Target, an HPr family phosphocarrier protein from Paenibacillus: MEKQFTIKNPQGIHARPAGAIMKKATEYANAQIMLEFNGRKVSAKSITGVLTLGMKAGDIITVSAEGDQAAEAIDAVGAVLETVLD

Starting antibody Fv: VH: QVQLVQSGAEVKKPGASVKVSCKASGYNFDDYAISWVRQAPGQGIEWMGWIIGINGRTNYAQKVQGRVTMTTDRSTSTAYMDLRSLRSDDTAVYYCARLEIFYDDDSGSIDIFDVWGQGTTVTVSS VL: DVVMTQSPLSLPVTLGQPASISCRSSQSYDFLEGITLLNWFQQRPGQSPRRLIYKVSNRASGVPDRFSGSGSGTDFTLKISRVEAEDVGFYYCMQETLDSATFGGGTKVEIK

The two are predicted to dock like this:
């Protein structure tokens, strides 16, 4: 199960937005939530993994999940990706 | 297994530059950030910044901003720290370290793992 | 800028006795709400730094249970319940934010 989301943060995904993504993902303890960009797939629960995607404003990111509440997890994490955080 | 191997000791004069290398092995270099710190003789540890392996995104400590450039070579799994306009108080052992911060569902908490290079002594003297 | 102040700067101890090191930050910074990334590092003579404790009280992999961390807000403590000869060296606290890191000035532990 997967959906695509667009990065809205003008400065891209640096440490603070990466932390927010991980925090949201941890609300779904039994879901395996992954972010994919440019052929690279990382866990949404890894702050350093998320930083390594190098996501910038306007980039389209695929969020996928398996396990409990996968659909809800995708929407929740995707909403954070589309949130502007400083 | 996982290793960071740094380049050899350097002796420089004030005003010169130094470029320290940090070659990673035993893991996928693209997946991690490399942090750089230094330690002057008999002193504490000073953070210099980090660089992301896959995309070269950097964050530098304010004290060294403007004099440091960090780069990577993904084909050789090597990170570089270039420090310019050297002064005697740049004399230090320079370390690279790999950092991983993640939430572990099994423990229910954030875990941190790091691996350190052996250090590179840089001496700046007239 | 965050300043991390350690005390004592030098800590001579007798083998088998406890040791306690304090760290105070000039300001608190939660990495995420309710999560403080306060770390302790050990540096044995001639070696690279080694993470002992992360997130205030969590022992890193392979760290003996004689090491423990505690604290909150701006005040933190590292304890060694029974000092062994291999514990000689420097100990540093560090506040992690991913956008930066600040180390304390260090505490030298030595056997008297």
């Amino acid at each position: 199960m997967e959906k695509q989301f667009t990065i809205k943060n003008p400065q891209g995904i640096h440490a603070r937005p990466a932390g927010a993504i991980m925090k949201k993902a941890t609300e779904y303890a039994n879901a395996q939530i992954m972010l994919e960009f440019n052929g690279r797939k990382v866990s949404a629960k890894s702050i350093t993994g998320v930083l390594t995607l190098g996501m910038k404003a306007g980039d389209i990111i695929t969020v996928s999940a398996e396990g409990d509440q996968a659909a809800e997890a995708i929407d929740a994490v995707g909403a954070v990706l589309e949130t502007v955080l400083d | 297994q996982v290793q960071l191997v740094q380049s050899g000791a350097e002796v420089k004069k004030p005003g010169a530059s130094v470029k320290v290398s940090c070659k990673a092995s035993g893991y996928n270099f693209d997946d991690y950030a490399i942090s750089w710190v230094r330690q002057a003789p008999g002193q504490g540890i000073e953070w210099m910044g980090w660089i992301i392996g896959i995309n070269g995104r950097t964050n530098y400590a304010q004290k060294v901003q403007g004099r440091v450039t960090m780069t990577t070579d993904r084909s050789t799994s090597t990170a570089y720290m270039d420090l310019r306009s050297l002064r005697s108080d740049d004399t230090a052992v320079y370390y690279c370290a790999r950092l991983e911060i993640f939430y572990d569902d099994d423990s229910g908490s954030i875990d941190i793992f790091d691996v350190w290079g052996q250090g590179t002594t840089v001496t700046v003297s007239s | 800028d965050v300043v991390m102040t350690q005390s004592p700067l030098s800590l001579p101890v007798t083998l088998g006795q406890p040791a306690s090191i304090s760290c105070r930050s000039s300001q608190s910074y939660d990495f995420l709400e309710g999560i403080t990334l306060l770390n302790w590092f050990q540096q044995r003579p001639g070696q690279s730094p080694r993470r002992l404790i992360y997130k205030v009280s969590n022992r890193a992999s392979g760290v003996p249970d004689r090491f423990s961390g505690s604290g909150s807000g701006t005040d933190f403590t590292l304890k060694i319940s029974r000092v062994e000869a291999e514990d000689v060296g420097f100990y540093y606290c560090m506040q992690e934010t991913l956008d930066s890191a600040t180390f304390g000035g260090g505490t030298k532990v030595e056997i008297k």

The site spans two helical stretches of the target, A15 to T26 and I47 to L53, with R40 on a strand and K45 and S46 in a loop. It offers hydrophobic side chains bordered by positive charges.

Binder residues are marked heavy or light and numbered sequentially along each chain; unmarked residues are the target's. All structures and outcomes here come from computation, with nothing measured. Each design is compared with its parent, the best so far.

## Design 1

Q: Heavy I52 rests on L51 and T52, heavy D105 pairs with K45, and heavy D111 has no steady target contact. How does heavy I52L + D105P + D111I affect affinity?

A: Predicted affinity drops sharply, and no reliable pose emerges. Proline cannot keep the salt bridge and may distort CDR-H3, but any of the changes could be responsible.

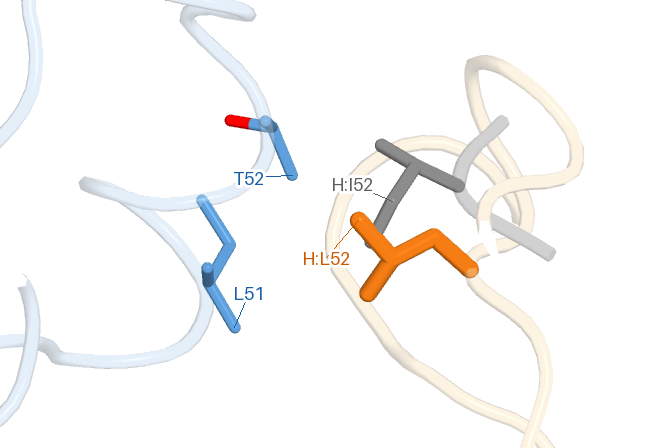
Heavy I52L beside L51 and T52, with the old side chain gray, the new orange and target residues blue. Here and below, any dashes link polar atoms that lie close in one sampled model; the text follows the consensus of the predictions, so the two can differ.

## Design 2

Q: Heavy Y103 touches M22, T26 and K45, heavy D105 pairs with K45, and light L32 meets G19 and K23. Does heavy Y103N + D105F + light L32T enhance affinity?

A: No, predicted affinity is greatly diminished, and the pose is uncertain. Shrinking two nonpolar contacts while removing a charge pair probably costs too much.

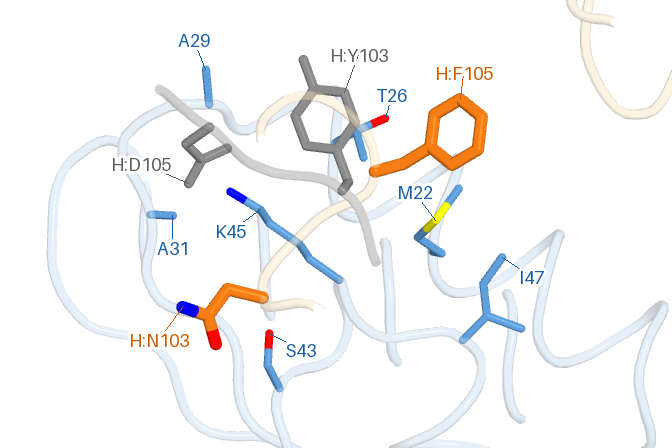
Heavy Y103N + D105F on the parent's pose, near M22, T26 and K45.

## Design 3

Q: Heavy Y103 lies against M22, T26 and K45. Light T97 grazes A15, and light L98 contacts A15 and I47. What's the likely effect of heavy Y103H + light T97V + L98V?

A: Likely a large loss in binding, with no dependable pose. Histidine and valine may be too short to fill the spaces that tyrosine and leucine occupy.

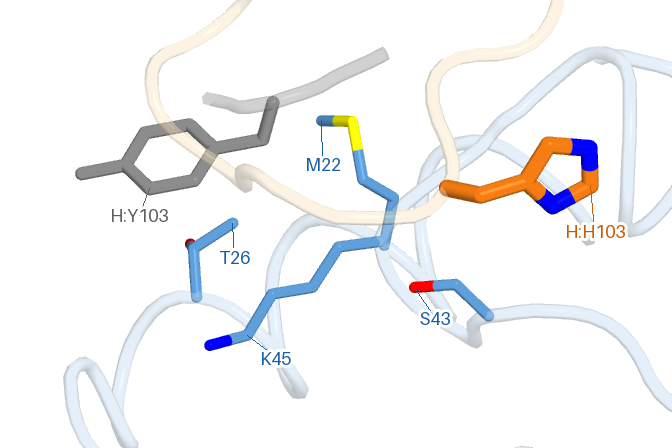
Heavy Y103H on the parent's pose, near M22, T26 and K45.

## Design 4

Q: Heavy L99 brushes T48, light L98 touches A15 and I47, and light D99 just reaches A15. What does heavy L99F + light L98I + D99Q do to affinity?

A: Predicted affinity falls steeply. The model finds no convincing placement, so contacts cannot explain the loss.

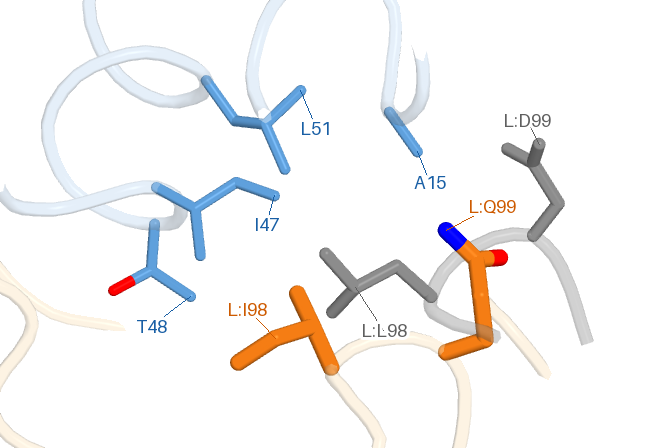
Light L98I + D99Q near A15 and I47.

## Design 5

Q: Heavy R57 hydrogen-bonds to the I13 backbone, heavy I101 to the I47 and T48 backbone, and light L32 touches G19 and K23. Does heavy R57M + I101D + light L32F bind more tightly?

A: Yes, predicted affinity is enhanced, and this becomes the parent. Heavy M57 meets L51, heavy D101 hydrogen-bonds to S46, and light F32 also covers A20. The pose shifts: heavy W50 reaches L51 and heavy N55 bonds to the T52 backbone, while heavy F102, Y103 and I110 lose contacts. Better nonpolar coverage of both helices may outweigh those losses.

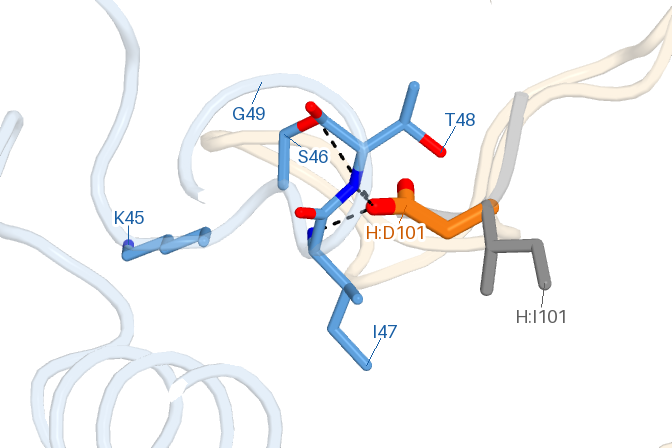
Heavy I101D beside S46, I47 and T48.

## Design 6

Q: Heavy N55 hydrogen-bonds to the L51 and T52 backbone, and heavy Y103 touches M22. What's likely to follow from heavy N55S + Y103T?

A: Likely a large loss in binding. Heavy S55 loses steady contact, heavy T103 touches K45 instead, and heavy W50 and D101 lose their packing. Both replacements seem too short for the old contacts.

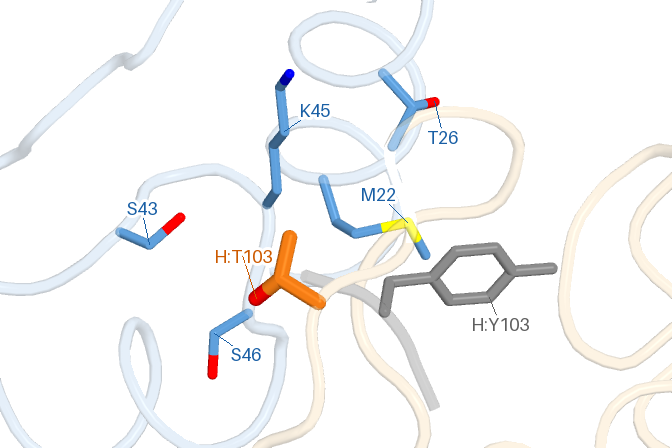
Heavy Y103T near M22, T26 and K45.

## Design 7

Q: Heavy E100 skims T48, and heavy D101 bonds to S46. How does heavy E100G + D101I affect affinity?

A: Predicted affinity decreases. Neither new residue holds a target contact, and heavy N55 loses its bond to T52. Glycine may make CDR-H3 too flexible to seat the neighboring isoleucine.

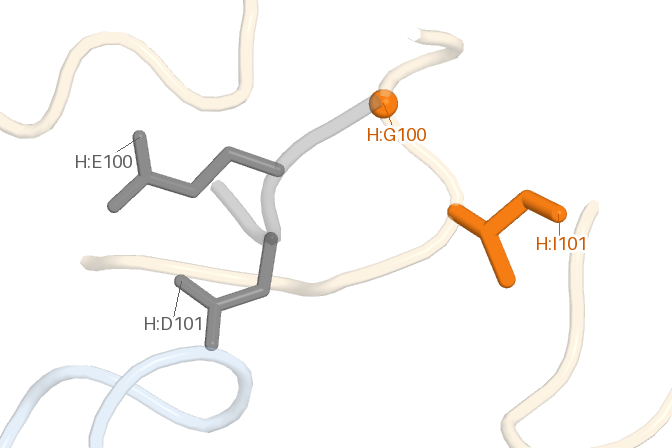
Heavy E100G + D101I with the parent laid onto the new pose and no target residue close enough to draw.

## Design 8

Q: Heavy I52 sits against L51 and T52, and light E33 has a backbone hydrogen bond with K23. Does heavy I52E + light E33K enhance affinity?

A: No, predicted affinity is much diminished, without a trustworthy pose. Burying a carboxylate against L51 is probably costly, and the new lysine may repel K23.

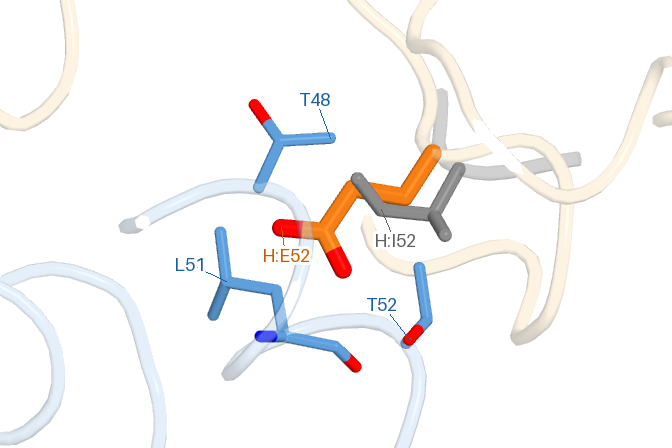
Heavy I52E on the parent's pose, beside L51 and T52.

## Design 9

Q: Light F32 covers G19, A20 and K23, and light L98 touches I47. What's the likely effect of light F32I + L98Q?

A: Likely a large loss in binding, and the pose is unresolved. Small G19 and A20 leave a shallow surface that may suit a flat ring, while glutamine is a polar partner for greasy I47.

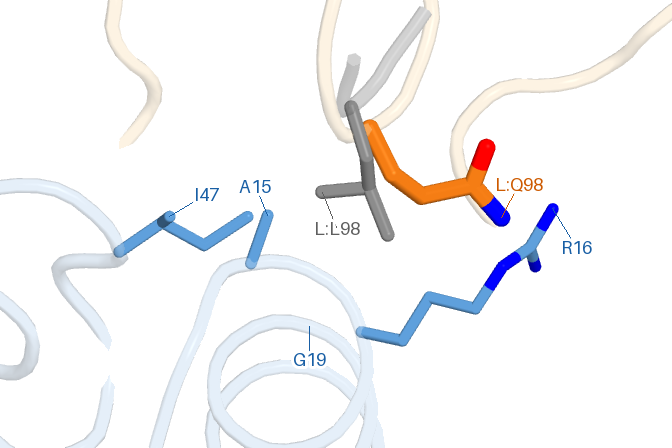
Light L98Q on the parent's pose, near A15, R16 and I47.

## Design 10

Q: Heavy Y32 grazes T48, heavy I54 contacts R40 and T52, and heavy D105 touches K45. What does heavy Y32S + I54Y + D105T do to affinity?

A: There is no discernible effect on predicted affinity, so the parent stays. Heavy S32 and Y54 keep the old contacts, while heavy T105 leaves K45 and heavy W50 leaves L51. These three positions seem tolerant here, though gains and losses could cancel.

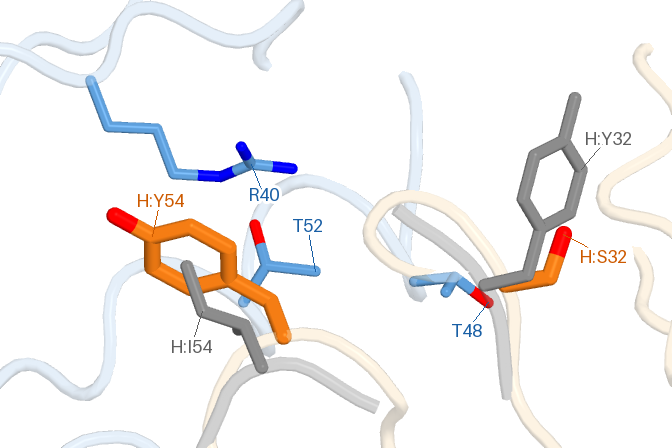
Heavy I54Y + Y32S near R40, T48 and T52.

## Design 11

Q: Heavy D31 forms a salt bridge with R40, and heavy I52 touches L51 and T52. Does heavy D31R + I52L bind more tightly?

A: No, predicted affinity is far lower, with no credible pose. Arginine facing R40 would turn attraction into repulsion, although the leucine, also present in design 1, may contribute.

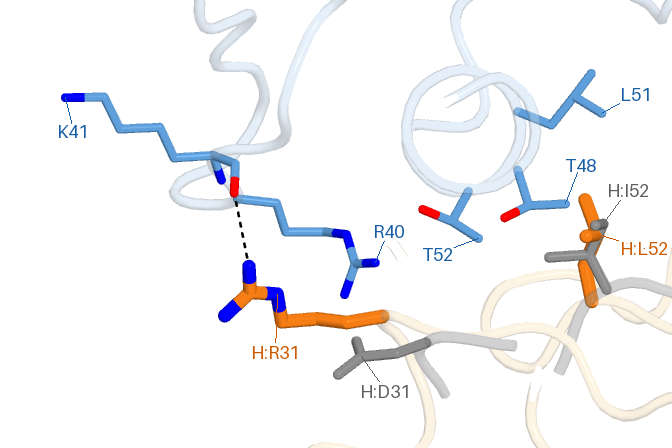
Heavy D31R + I52L near R40, L51 and T52.

## Design 12

Q: Heavy N55 bonds to the L51 and T52 backbone, and light F32 spans G19, A20 and K23. What's the likely effect of heavy N55H + light F32L?

A: Likely a loss in binding. Heavy H55 keeps the L51 bond but merely rests against T52. Light L32 touches G19 and M22, giving up A20 and K23. The missing bond and the missing ring could both matter.

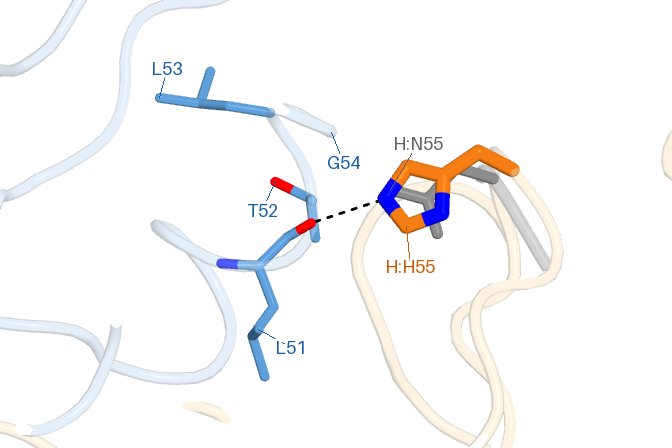
Heavy N55H beside L51 and T52.

## Design 13

Q: Heavy D101 bonds to S46, and heavy S109 has no steady target contact. How does heavy D101I + S109Y affect affinity?

A: Predicted affinity increases, making this the parent. Heavy I101 regains its backbone bonds with I47 and T48, and heavy Y109 reaches M22. Heavy F102 returns to S46, heavy Y103 bonds to the K45 backbone, and heavy D30 gains a bond with R40. The same isoleucine makes no steady contact in design 7, so its fit probably depends on the surrounding loop.

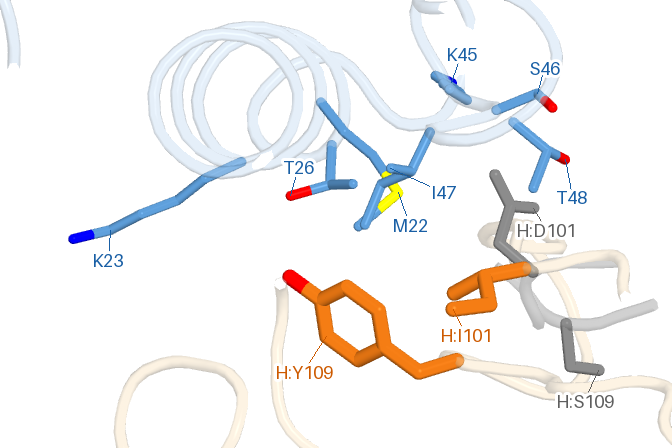
Heavy D101I + S109Y near M22, I47 and T48.

## Design 14

Q: Heavy I101 leans on I47 and bonds to the I47 and T48 backbone, while light L98 now touches G19. Does heavy I101W + light L98I enhance affinity?

A: Yes, predicted affinity is enhanced, and both changes carry forward. Heavy W101 keeps the backbone bonds and covers T48 as well as I47, and light I98 meets A15 and R16. Heavy D30 loses its R40 bond. The broad indole plausibly buries more surface, but the credit cannot be divided.

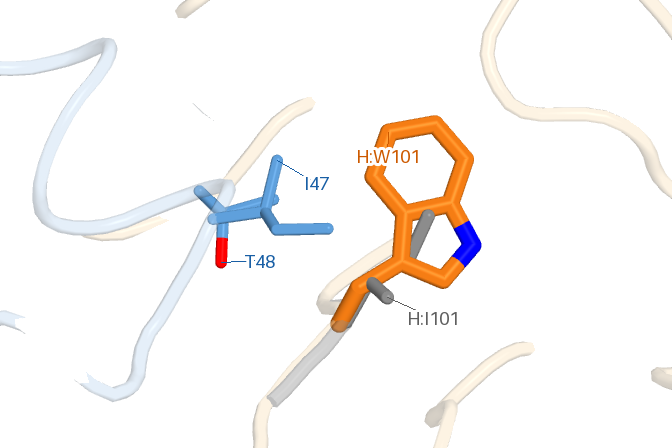
Heavy I101W beside I47 and T48.

## Design 15

Q: Heavy W50 touches A15 and L51, heavy N55 bonds to the L51 and T52 backbone, and heavy F102 contacts S46. What's likely to follow from heavy W50L + N55M + F102H?

A: Likely a large loss in binding, with no settled pose. Two large rings give way to smaller groups, and methionine lacks asparagine's hydrogen-bonding amide; any of these could hurt.

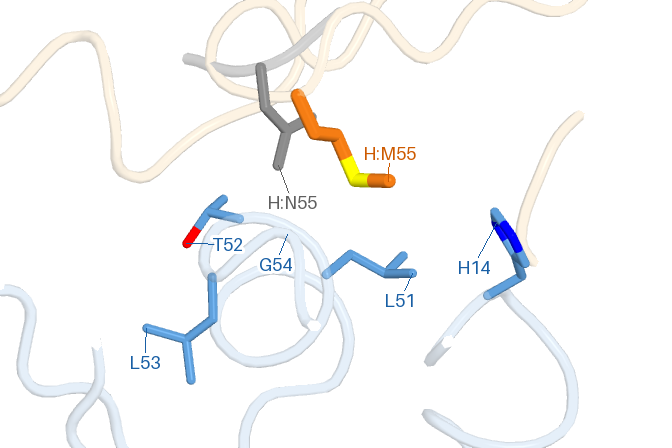
Heavy N55M near L51, T52 and G54.

## Design 16

Q: Heavy I52 contacts L51 and T52, heavy D105 touches A29 and pairs with K45, and light I98 meets A15 and R16. What does heavy I52L + D105P + light I98L do to affinity?

A: Predicted affinity drops sharply. Heavy L52 keeps its partners, heavy P105 loses contact, and light L98 touches A15 and I47. Heavy Y109 gains a bond to T26, but heavy W50 loses L51 and heavy N55 loses T52. Leucine's different branching may unsettle these CDR-H2 neighbors, and proline may strain CDR-H3.

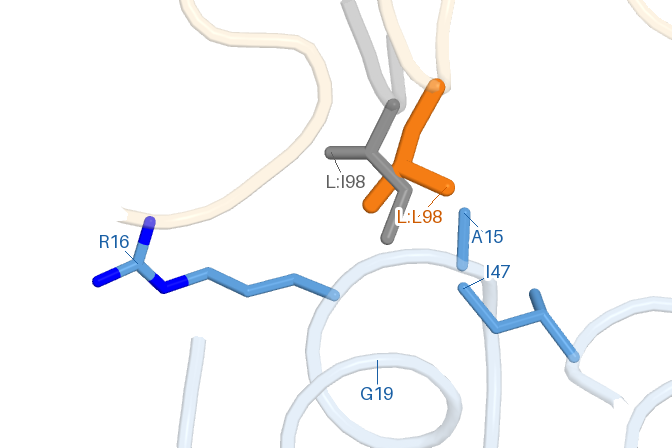
Light I98L near A15, R16 and I47.

## Design 17

Q: Heavy Y103 lies against T26 and K45, and heavy Y109 against M22. Does heavy Y103H + Y109R bind more tightly?

A: No, predicted affinity is diminished. Heavy H103 keeps T26 and its backbone bond but stops packing against K45, which heavy D105 now does. Heavy R109 has no steady contact, and heavy W101 loses a backbone bond with T48. Arginine probably suits nonpolar M22 and its lysine neighbors poorly.

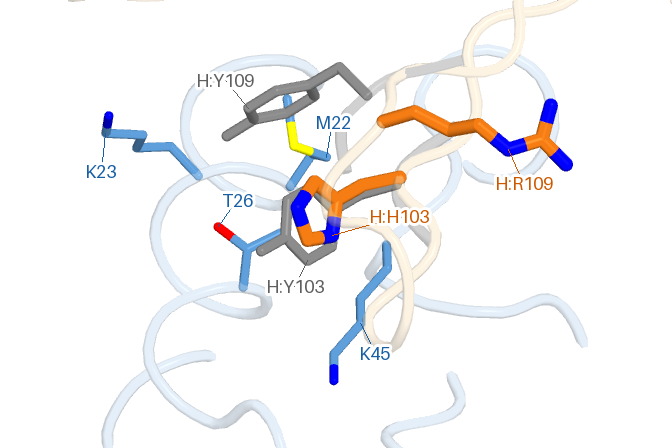
Heavy Y103H + Y109R near M22, T26 and K45.

## What the target wants

The best overall is design 14, carrying heavy R57M + I101W + S109Y + light L32F + L98I. It has a confidently modelled interface and is predicted to bind far better than the start.

Final sequence: VH: QVQLVQSGAEVKKPGASVKVSCKASGYNFDDYAISWVRQAPGQGIEWMGWIIGINGMTNYAQKVQGRVTMTTDRSTSTAYMDLRSLRSDDTAVYYCARLEWFYDDDSGYIDIFDVWGQGTTVTVSS VL: DVVMTQSPLSLPVTLGQPASISCRSSQSYDFFEGITLLNWFQQRPGQSPRRLIYKVSNRASGVPDRFSGSGSGTDFTLKISRVEAEDVGFYYCMQETIDSATFGGGTKVEIK

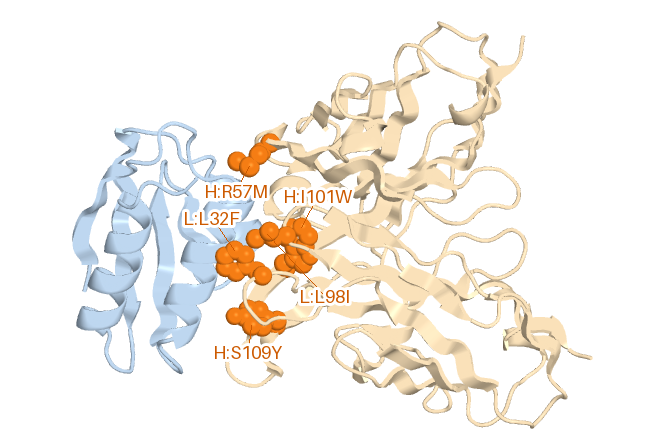
The final complex, target pale blue and binder pale orange, with side chains changed from the start as orange spheres.

No change is tested alone, so these preferences are inferences. The predictions favor hydrophobic cover for L51 from heavy W50, I52 and M57, with heavy N55 bonding to the nearby backbone. They favor a CDR-H3 whose backbone pairs with K45, I47 and T48, presenting aromatics at heavy 101, 102, 103 and 109. Over the other helix, they favor a ring at light 32 and a nonpolar side chain at light 98. Acidic heavy D31, heavy D105 and light D99 complement R40, K45 and R16 around the rim.

The predictions disfavor replacing heavy I52, N55 or Y103, removing the ring at light 32, placing proline at heavy 105, and adding positive charge near the target's lysines and arginines.